Designing a minibinder against a CxxH/CxxC protein

The target is a CxxH/CxxC protein of the BA_5709 family from Thermoactinomycetaceae, or possibly one domain of it.

Target sequence: MQFANQHPVWYACEEHIDLVIDEIVDRYSLPPVMERISPDTATEKQGCSWCGGVPRYQLEIDCADES

The starting binder has 90 residues: GKLKKKLKKRTLRMFTRFFIKALKALEQGEEEEIEEIIEEIVEELSEYWAEIISWLSRQVHRSPKKNDKTAKLAQLLLKHFKKKIKKKLA

Predicted complex (target, then binder):
């Protein structure tokens, strides 16, 4: 809960990764950095930001360049 | 200003979709498709070469896992993109 105040984080399943990325770029004008999630660790993460399903991607906006 | 931000958003969406398409191609072992996507990135995103290189470097740095396919793809794209820039500037 404590590290959330530095930059937003999203999760996306395989089906909705395109939609999540479109929303991030629309809102922040930055491409998110991303990492593919192992299915073994997916239950420790939030579900897909679009549908709540099993996430396969974790995305972050690195705000070091822009607030 | 705002016009440049609007063009930037379109370019960033295009780049991000190309990156995901390349990641899927890497998982399927389709090296020819990856090279085609790199050529499209260079042609379509030339106005943002510095930003793309910066993003790719951050993508590699943020994902320190050596077997992470996303980091491997970012390294591959960074190498190809730098080669294309060198040839264009020469």
């Amino acid at each position: 809960m404590q590290f959330a105040n530095q930059h937003p984080v999203w999760y996306a399943c395989e089906e909705h990764i395109d939609l999540v990325i479109d929303e991030i770029v629309d809102r922040y004008s930055l491409p998110p950095v991303m990492e593919r999630i192992s299915p073994d660790t997916a239950t420790e993460k939030q579900g897909c930001s679009w549908c709540g399903g099993v996430p396969r991607y974790q995305l972050e906006i690195d705000c070091a360049d822009e607030s | 200003g705002k016009l440049k931000k609007k063009l930037k958003k379109r370019t960033l969406r295009m780049f991000t979709r190309f990156f995901i398409k390349a990641l899927k191609a890497l998982e399927q072992g389709e090296e020819e498709e990856i090279e085609e996507i790199i050529e499209e990135i260079v042609e379509e995103l030339s106005e943002y070469w510095a930003e793309i290189i910066s993003w790719l470097s951050r993508q590699v740095h943020r994902s320190p896992k050596k077997n992470d396919k996303t980091a491997k793809l970012a390294q591959l794209l960074l190498k190809h993109f730098k080669k294309k820039i060198k040839k264009k500037l020469a």

The target's site includes a helix bearing hydrophobic I17, I21 and V25 beside acidic D18, D22 and D26. It continues through a loop containing P31 and P32 onto strands carrying V33, M34, E35, R36, Y57 and E60.

All structures and effects on binding here are computed, not measured. Each candidate edits the working design, meaning the best binder so far.

1. What comes of editing R to S at position 13, F to L at 19 and K to Y at 65? In the binder's first helix, R13 forms a salt bridge with target D26 and F19 rests on target M34, while loop residue K65 has no steady partner. Predicted affinity decreases, and the edits are dropped. The candidate cannot be placed reliably on the target, so no contacts show which edit matters.

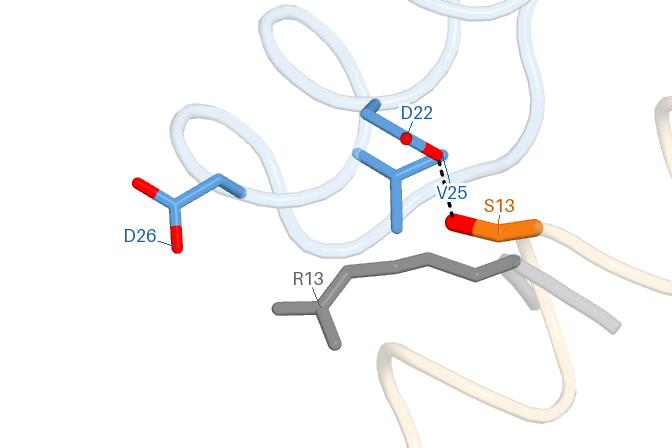
R to S at position 13 near target D22, V25 and D26, with the old side chain gray, the new one orange and target residues blue. Only one of the repeated predictions is pictured each time, with dashes for its possible hydrogen bonds; the discussion ignores those that don't recur across predictions.

2. How do E to N at position 43 and W to Y at 55 fare? Binder E43 has no steady contact, while W55, in the third helix, touches target P31, P32 and M34 and hydrogen-bonds to both proline backbones. The ranking is about the same, and the working design stays. Y55 keeps the packing on P31 and the bond to P32, suggesting that a smaller aromatic ring suffices.

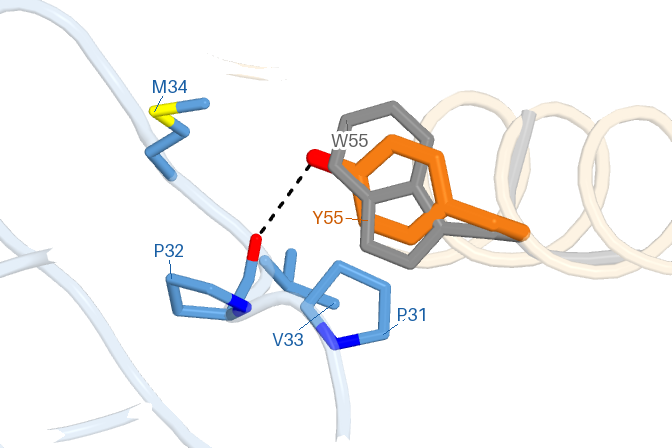
W to Y at position 55 beside target P31, P32 and M34.

3. What about L to A at position 12, F to Q at 15 and T to A at 16? Along the first helix, L12 touches target V25 and P31, F15 has no steady partner, and T16 meets target I21. The candidate is predicted to bind far better and becomes the working design. A12 adds target L30, Q15 reaches target P31, and A16 adds target M34. Small, helix-favoring alanines may let the helix settle closer, though no edit can be credited alone.

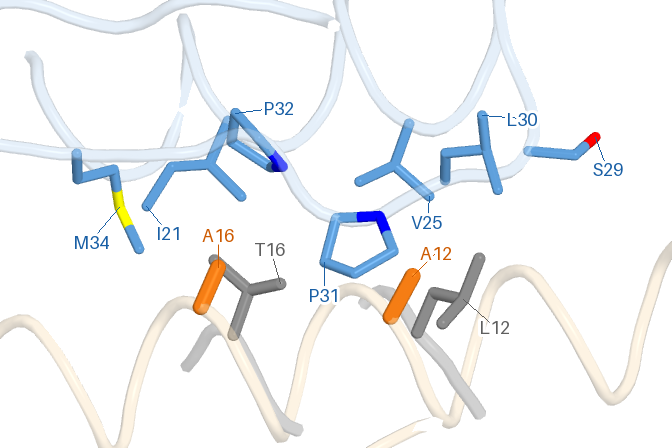
L to A at position 12 and T to A at 16 among target I21, V25, L30, P31 and M34.

4. Do K to Q at position 5, R to W at 17 and I to V at 20 make a difference? K5 grazes target S29, R17 pairs with target D18, and I20 sits against target I17, M34 and Y57. Predicted affinity holds roughly level, and none is kept. Q5 hydrogen-bonds to S29, W17 trades the salt bridge for packing, and V20 loses Y57, so gains and losses may cancel.

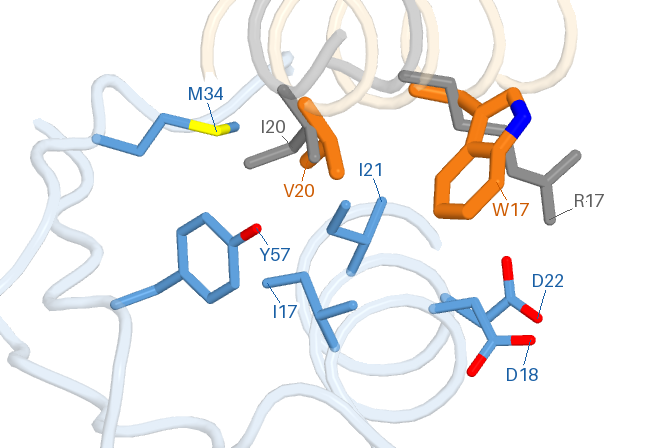
I to V at position 20 and R to W at 17 near target I17, D18, M34 and Y57.

5. What follows from A to V at position 16 and T to S at 70? A16 contacts target I21 and M34, and T70, in the fourth helix, brushes target M34 and E35. The predicted effect is neutral, so both are set aside. V16 also reaches the target's P31 and P32, and S70 bonds to the M34 backbone, but binder A12 loses target L30. Position 16 apparently has room for valine.

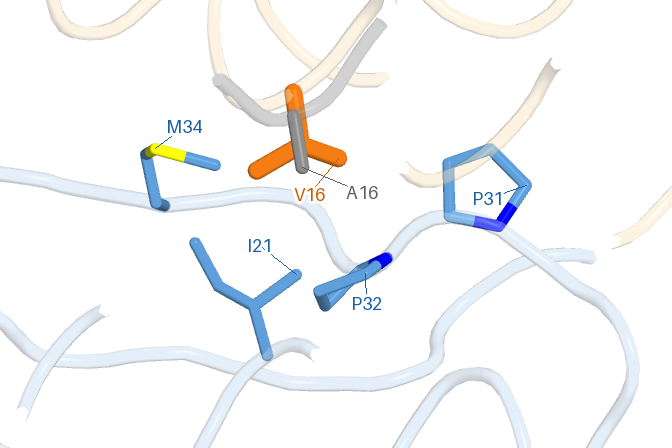
A to V at position 16 among target I21, P31, P32 and M34.

6. Where do K to V at position 5 and R to H at 62 lead? K5 skims target S29, while R62, in the third helix, lies on target V33 and forms a salt bridge with target E60. The candidate ranks about level and is not adopted. V5 remains peripheral, and H62 keeps the packing and hydrogen-bonds to E60, which may substitute for the charge pair.

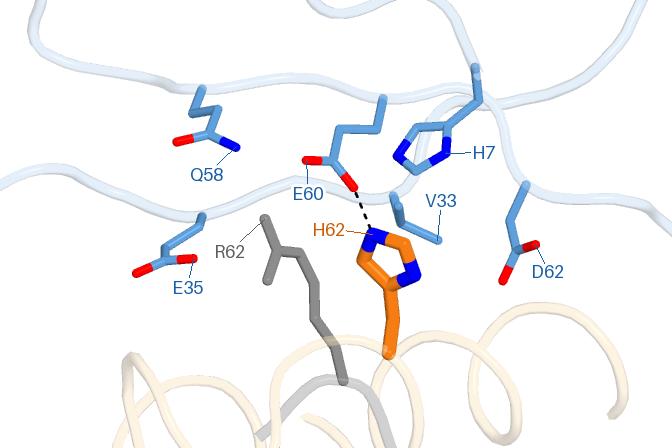
R to H at position 62 near target V33 and E60.

7. What if I to V at position 20 joins W to Y at 55? I20 touches target I17, M34 and Y57, while W55 touches target P31 and M34 and bonds to the target's P32 backbone. Predicted affinity increases, and both edits carry forward. V20 keeps its partners, Y55 keeps the bond and lies along target P31, P32 and V33, and binder L23 gains target Y57. Each edit appeared earlier in a neutral candidate, so the smaller side chains may fit best together.

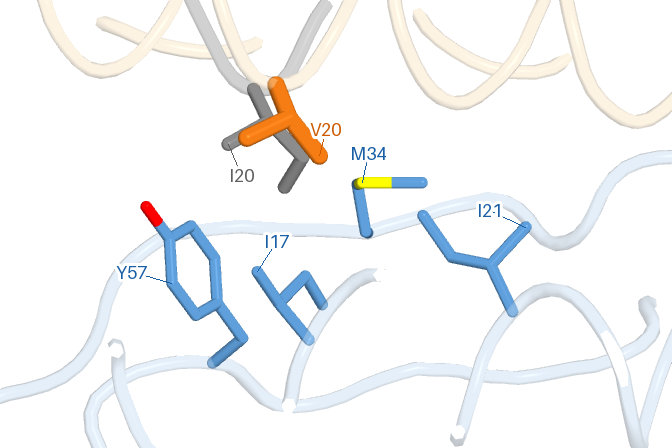
I to V at position 20 among target I17, I21, M34 and Y57.

8. How does the binder take R to N at position 13 and Y to I at 55? R13 pairs with target D22 and D26, and Y55 covers target P31 through V33. This candidate ranks worse and is discarded. N13 offers only a hydrogen bond to D22, and I55 touches only P31. Losing the positive charge, the ring with its backbone bond, or both is the likely cost.

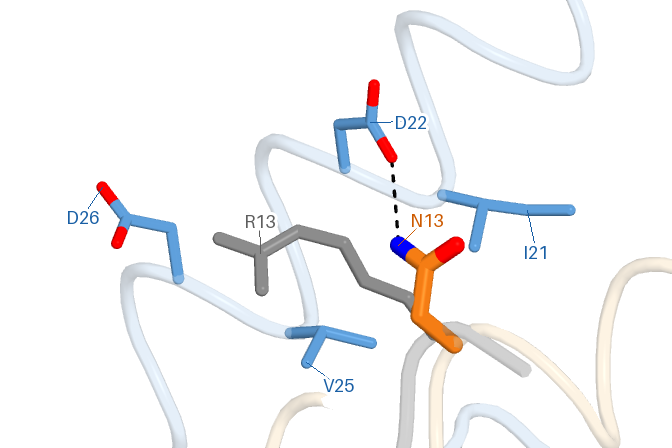
R to N at position 13 near target D22, V25 and D26.

9. What happens with R to Y at position 17 and K to Y at 24? R17 forms salt bridges with target D18 and D22, and K24 with target E14. Predicted binding is essentially unchanged, and the working design stands. Y17 leans on target D18 and I21 and hydrogen-bonds to D22, perhaps offsetting the lost charge pairs, while Y24 hardly reaches E14.

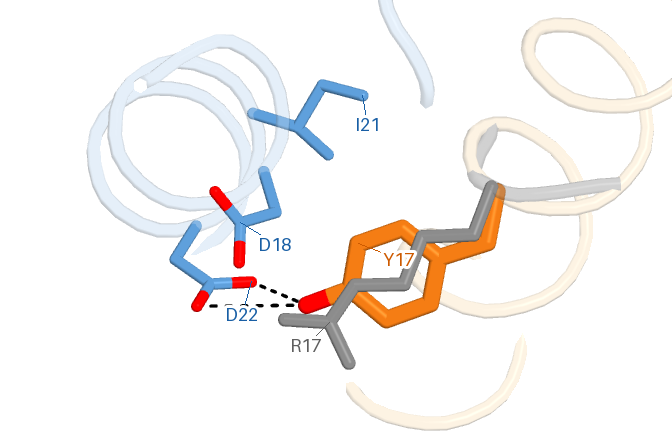
R to Y at position 17 beside target D18, I21 and D22.

10. Do K to M at position 5 and L to I at 78 shift anything? K5 only brushes target S29, and L78, in the fourth helix, makes no lasting target contact. The ranking hardly moves, and neither is retained. M5 and I78 stay equally detached, which probably explains the result.

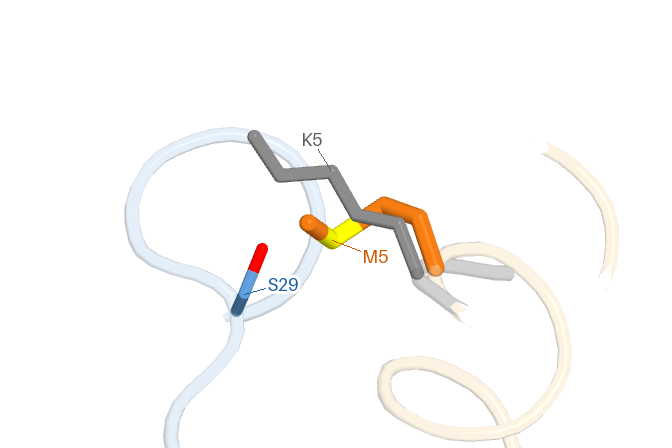
K to M at position 5 near target S29.

11. What is the effect of F to Q at position 19, K to V at 24 and E to Q at 27? F19 rests on target M34, K24 pairs with target E14, and E27 with target R36 and R56. The candidate is predicted to bind far worse and is dropped. Q19 still touches M34 and bonds to its backbone, and V24 and Q27 meet R36, but those salt bridges are gone. Their loss, or a polar group replacing the ring on methionine, could be responsible.

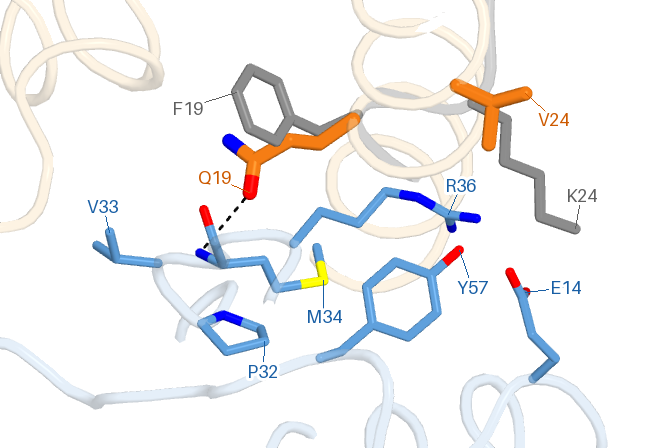
F to Q at position 19 and K to V at 24 near target E14, M34 and R36.

12. How about R to K at position 13 with K to D at 24? R13 bridges to target D22 and D26, and K24 to target E14. The predicted effect is positive, and both enter the working design. K13 keeps the D26 salt bridge, while D24 pairs with target R36, taking over from binder E27, and hydrogen-bonds to target Y57. An acid plausibly suits this basic patch, though K13 may also contribute.

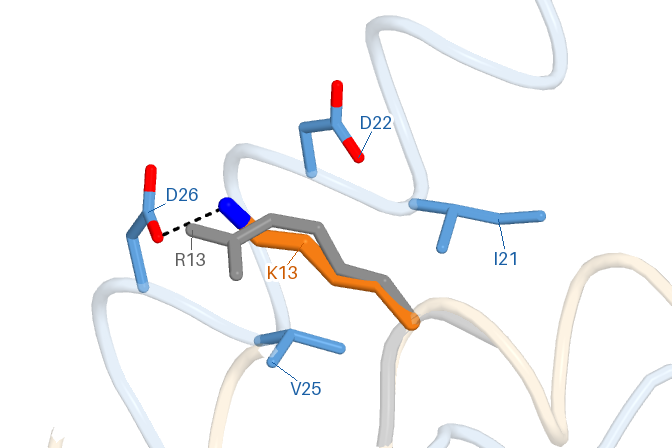
R to K at position 13 beside target D22, V25 and D26.

13. What do K to R at position 13, R to K at 17 and Q to D at 28 bring? K13 pairs with target D26, R17 with target D18 and D22, and Q28 has no steady partner. Together they are expected to hurt, so none is kept. R13 and K17 both pair with D22 alone, and binder R58 loses target P31, V33 and D62. Spreading the charges across the target's acids may matter.

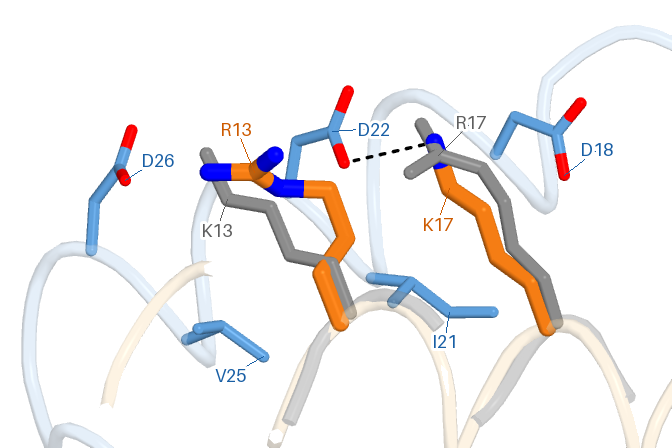
K to R at position 13 and R to K at 17 near target D18, D22 and D26.

14. How do E to L at position 27, R to W at 62 and T to I at 70 compare? E27 touches target R36, R62 pairs with target E60, and T70 touches target E35. Predicted affinity decreases, leaving the working design in place. L27 and I70 keep their neighbors, and W62 spreads over target V33 to E35 and hydrogen-bonds to E60. Covering charged residues with greasy side chains probably costs more than the packing returns.

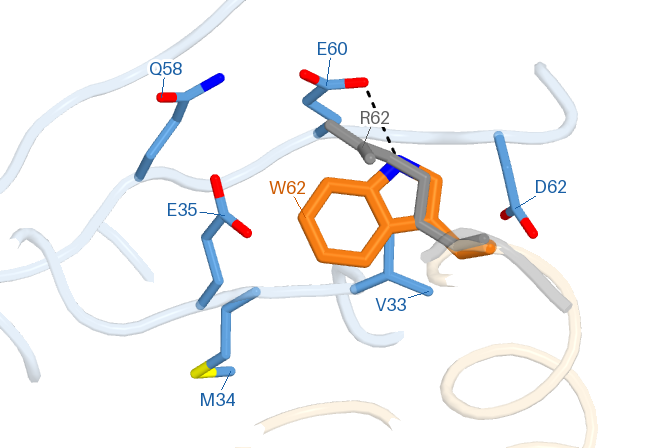
R to W at position 62 among target V33, M34, E35 and E60.

15. What if K to R at position 13 comes with L to Q at 23? K13 bridges to target D26, and L23, in the first helix, lies against target M34 and E35. The pair ranks worse and is left behind. R13 pairs with target D22 and D26, but Q23 gives up its packing for a bond to the target's R36 backbone. Lost hydrophobic contact is a plausible cause.

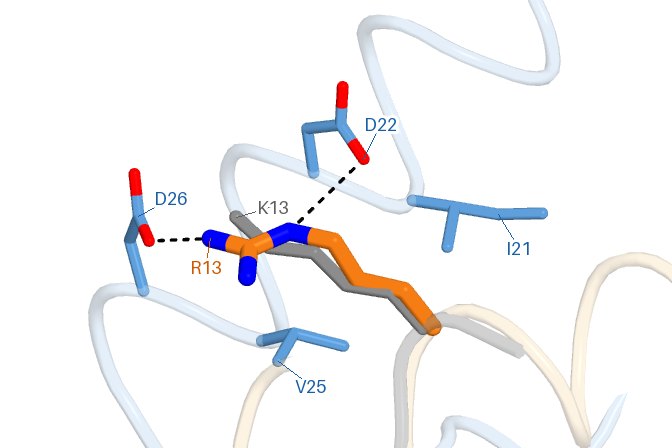
K to R at position 13 near target D22, V25 and D26.

16. And R to K at position 17 with L to Q at 23? R17 pairs with target D18 and D22, while L23 contacts target M34 and E35. The predicted effect is negative, and neither carries forward. K17 loses the D18 salt bridge, and Q23 touches only M34. This again suggests a preference for leucine at 23, although glutamine is never tried alone.

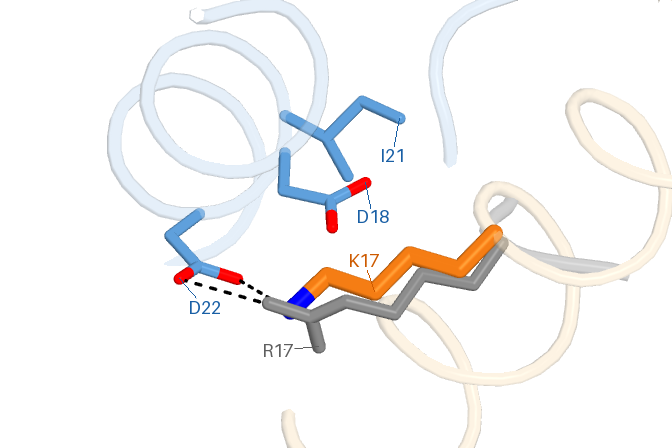
R to K at position 17 beside target D18, I21 and D22.

The best design is candidate 12, which is predicted to bind far better than the start, with a confidently modelled interface. It carries A12, K13, Q15, A16, V20, D24 and Y55, gathered from candidates 3, 7 and 12.

Final sequence: GKLKKKLKKRTAKMQARFFVKALDALEQGEEEEIEEIIEEIVEELSEYWAEIISYLSRQVHRSPKKNDKTAKLAQLLLKHFKKKIKKKLA

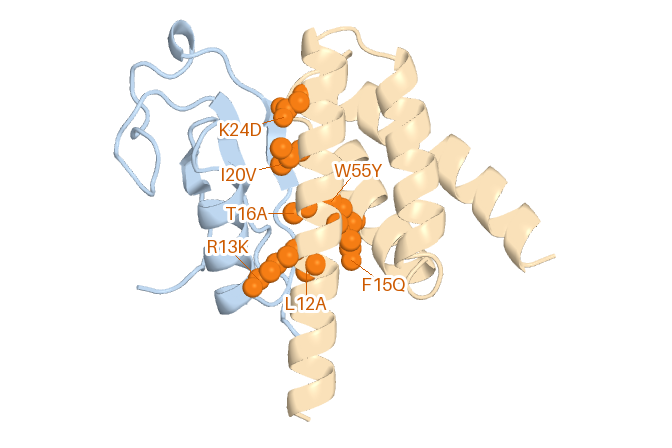
The final complex, with the target pale blue, the binder pale orange and side chains that differ from the start as orange spheres.

Against this target, the predictions favor a first helix with small side chains at positions 12, 16 and 20, facing target I17, I21, V25 and the proline loop, where Q15 also sits. They favor hydrophobic F19 and L23 over target M34, lysine at 13 toward target D26, and an acid at 24 toward target R36. Position 17 accepts arginine or an aromatic ring. In the third helix, tyrosine at 55 suits the target's prolines, R58 and Q59 bond to the target's backbone, and arginine or histidine at 62 meets target E60.

Because the edits came in groups, the cautions are inferences. The predictions disfavor short neutral residues at 13, lysine at 17, glutamine at 19 or 23, removing the ring at 55, stripping the charges from both 24 and 27, and hydrophobic replacements against the target's charged strand residues.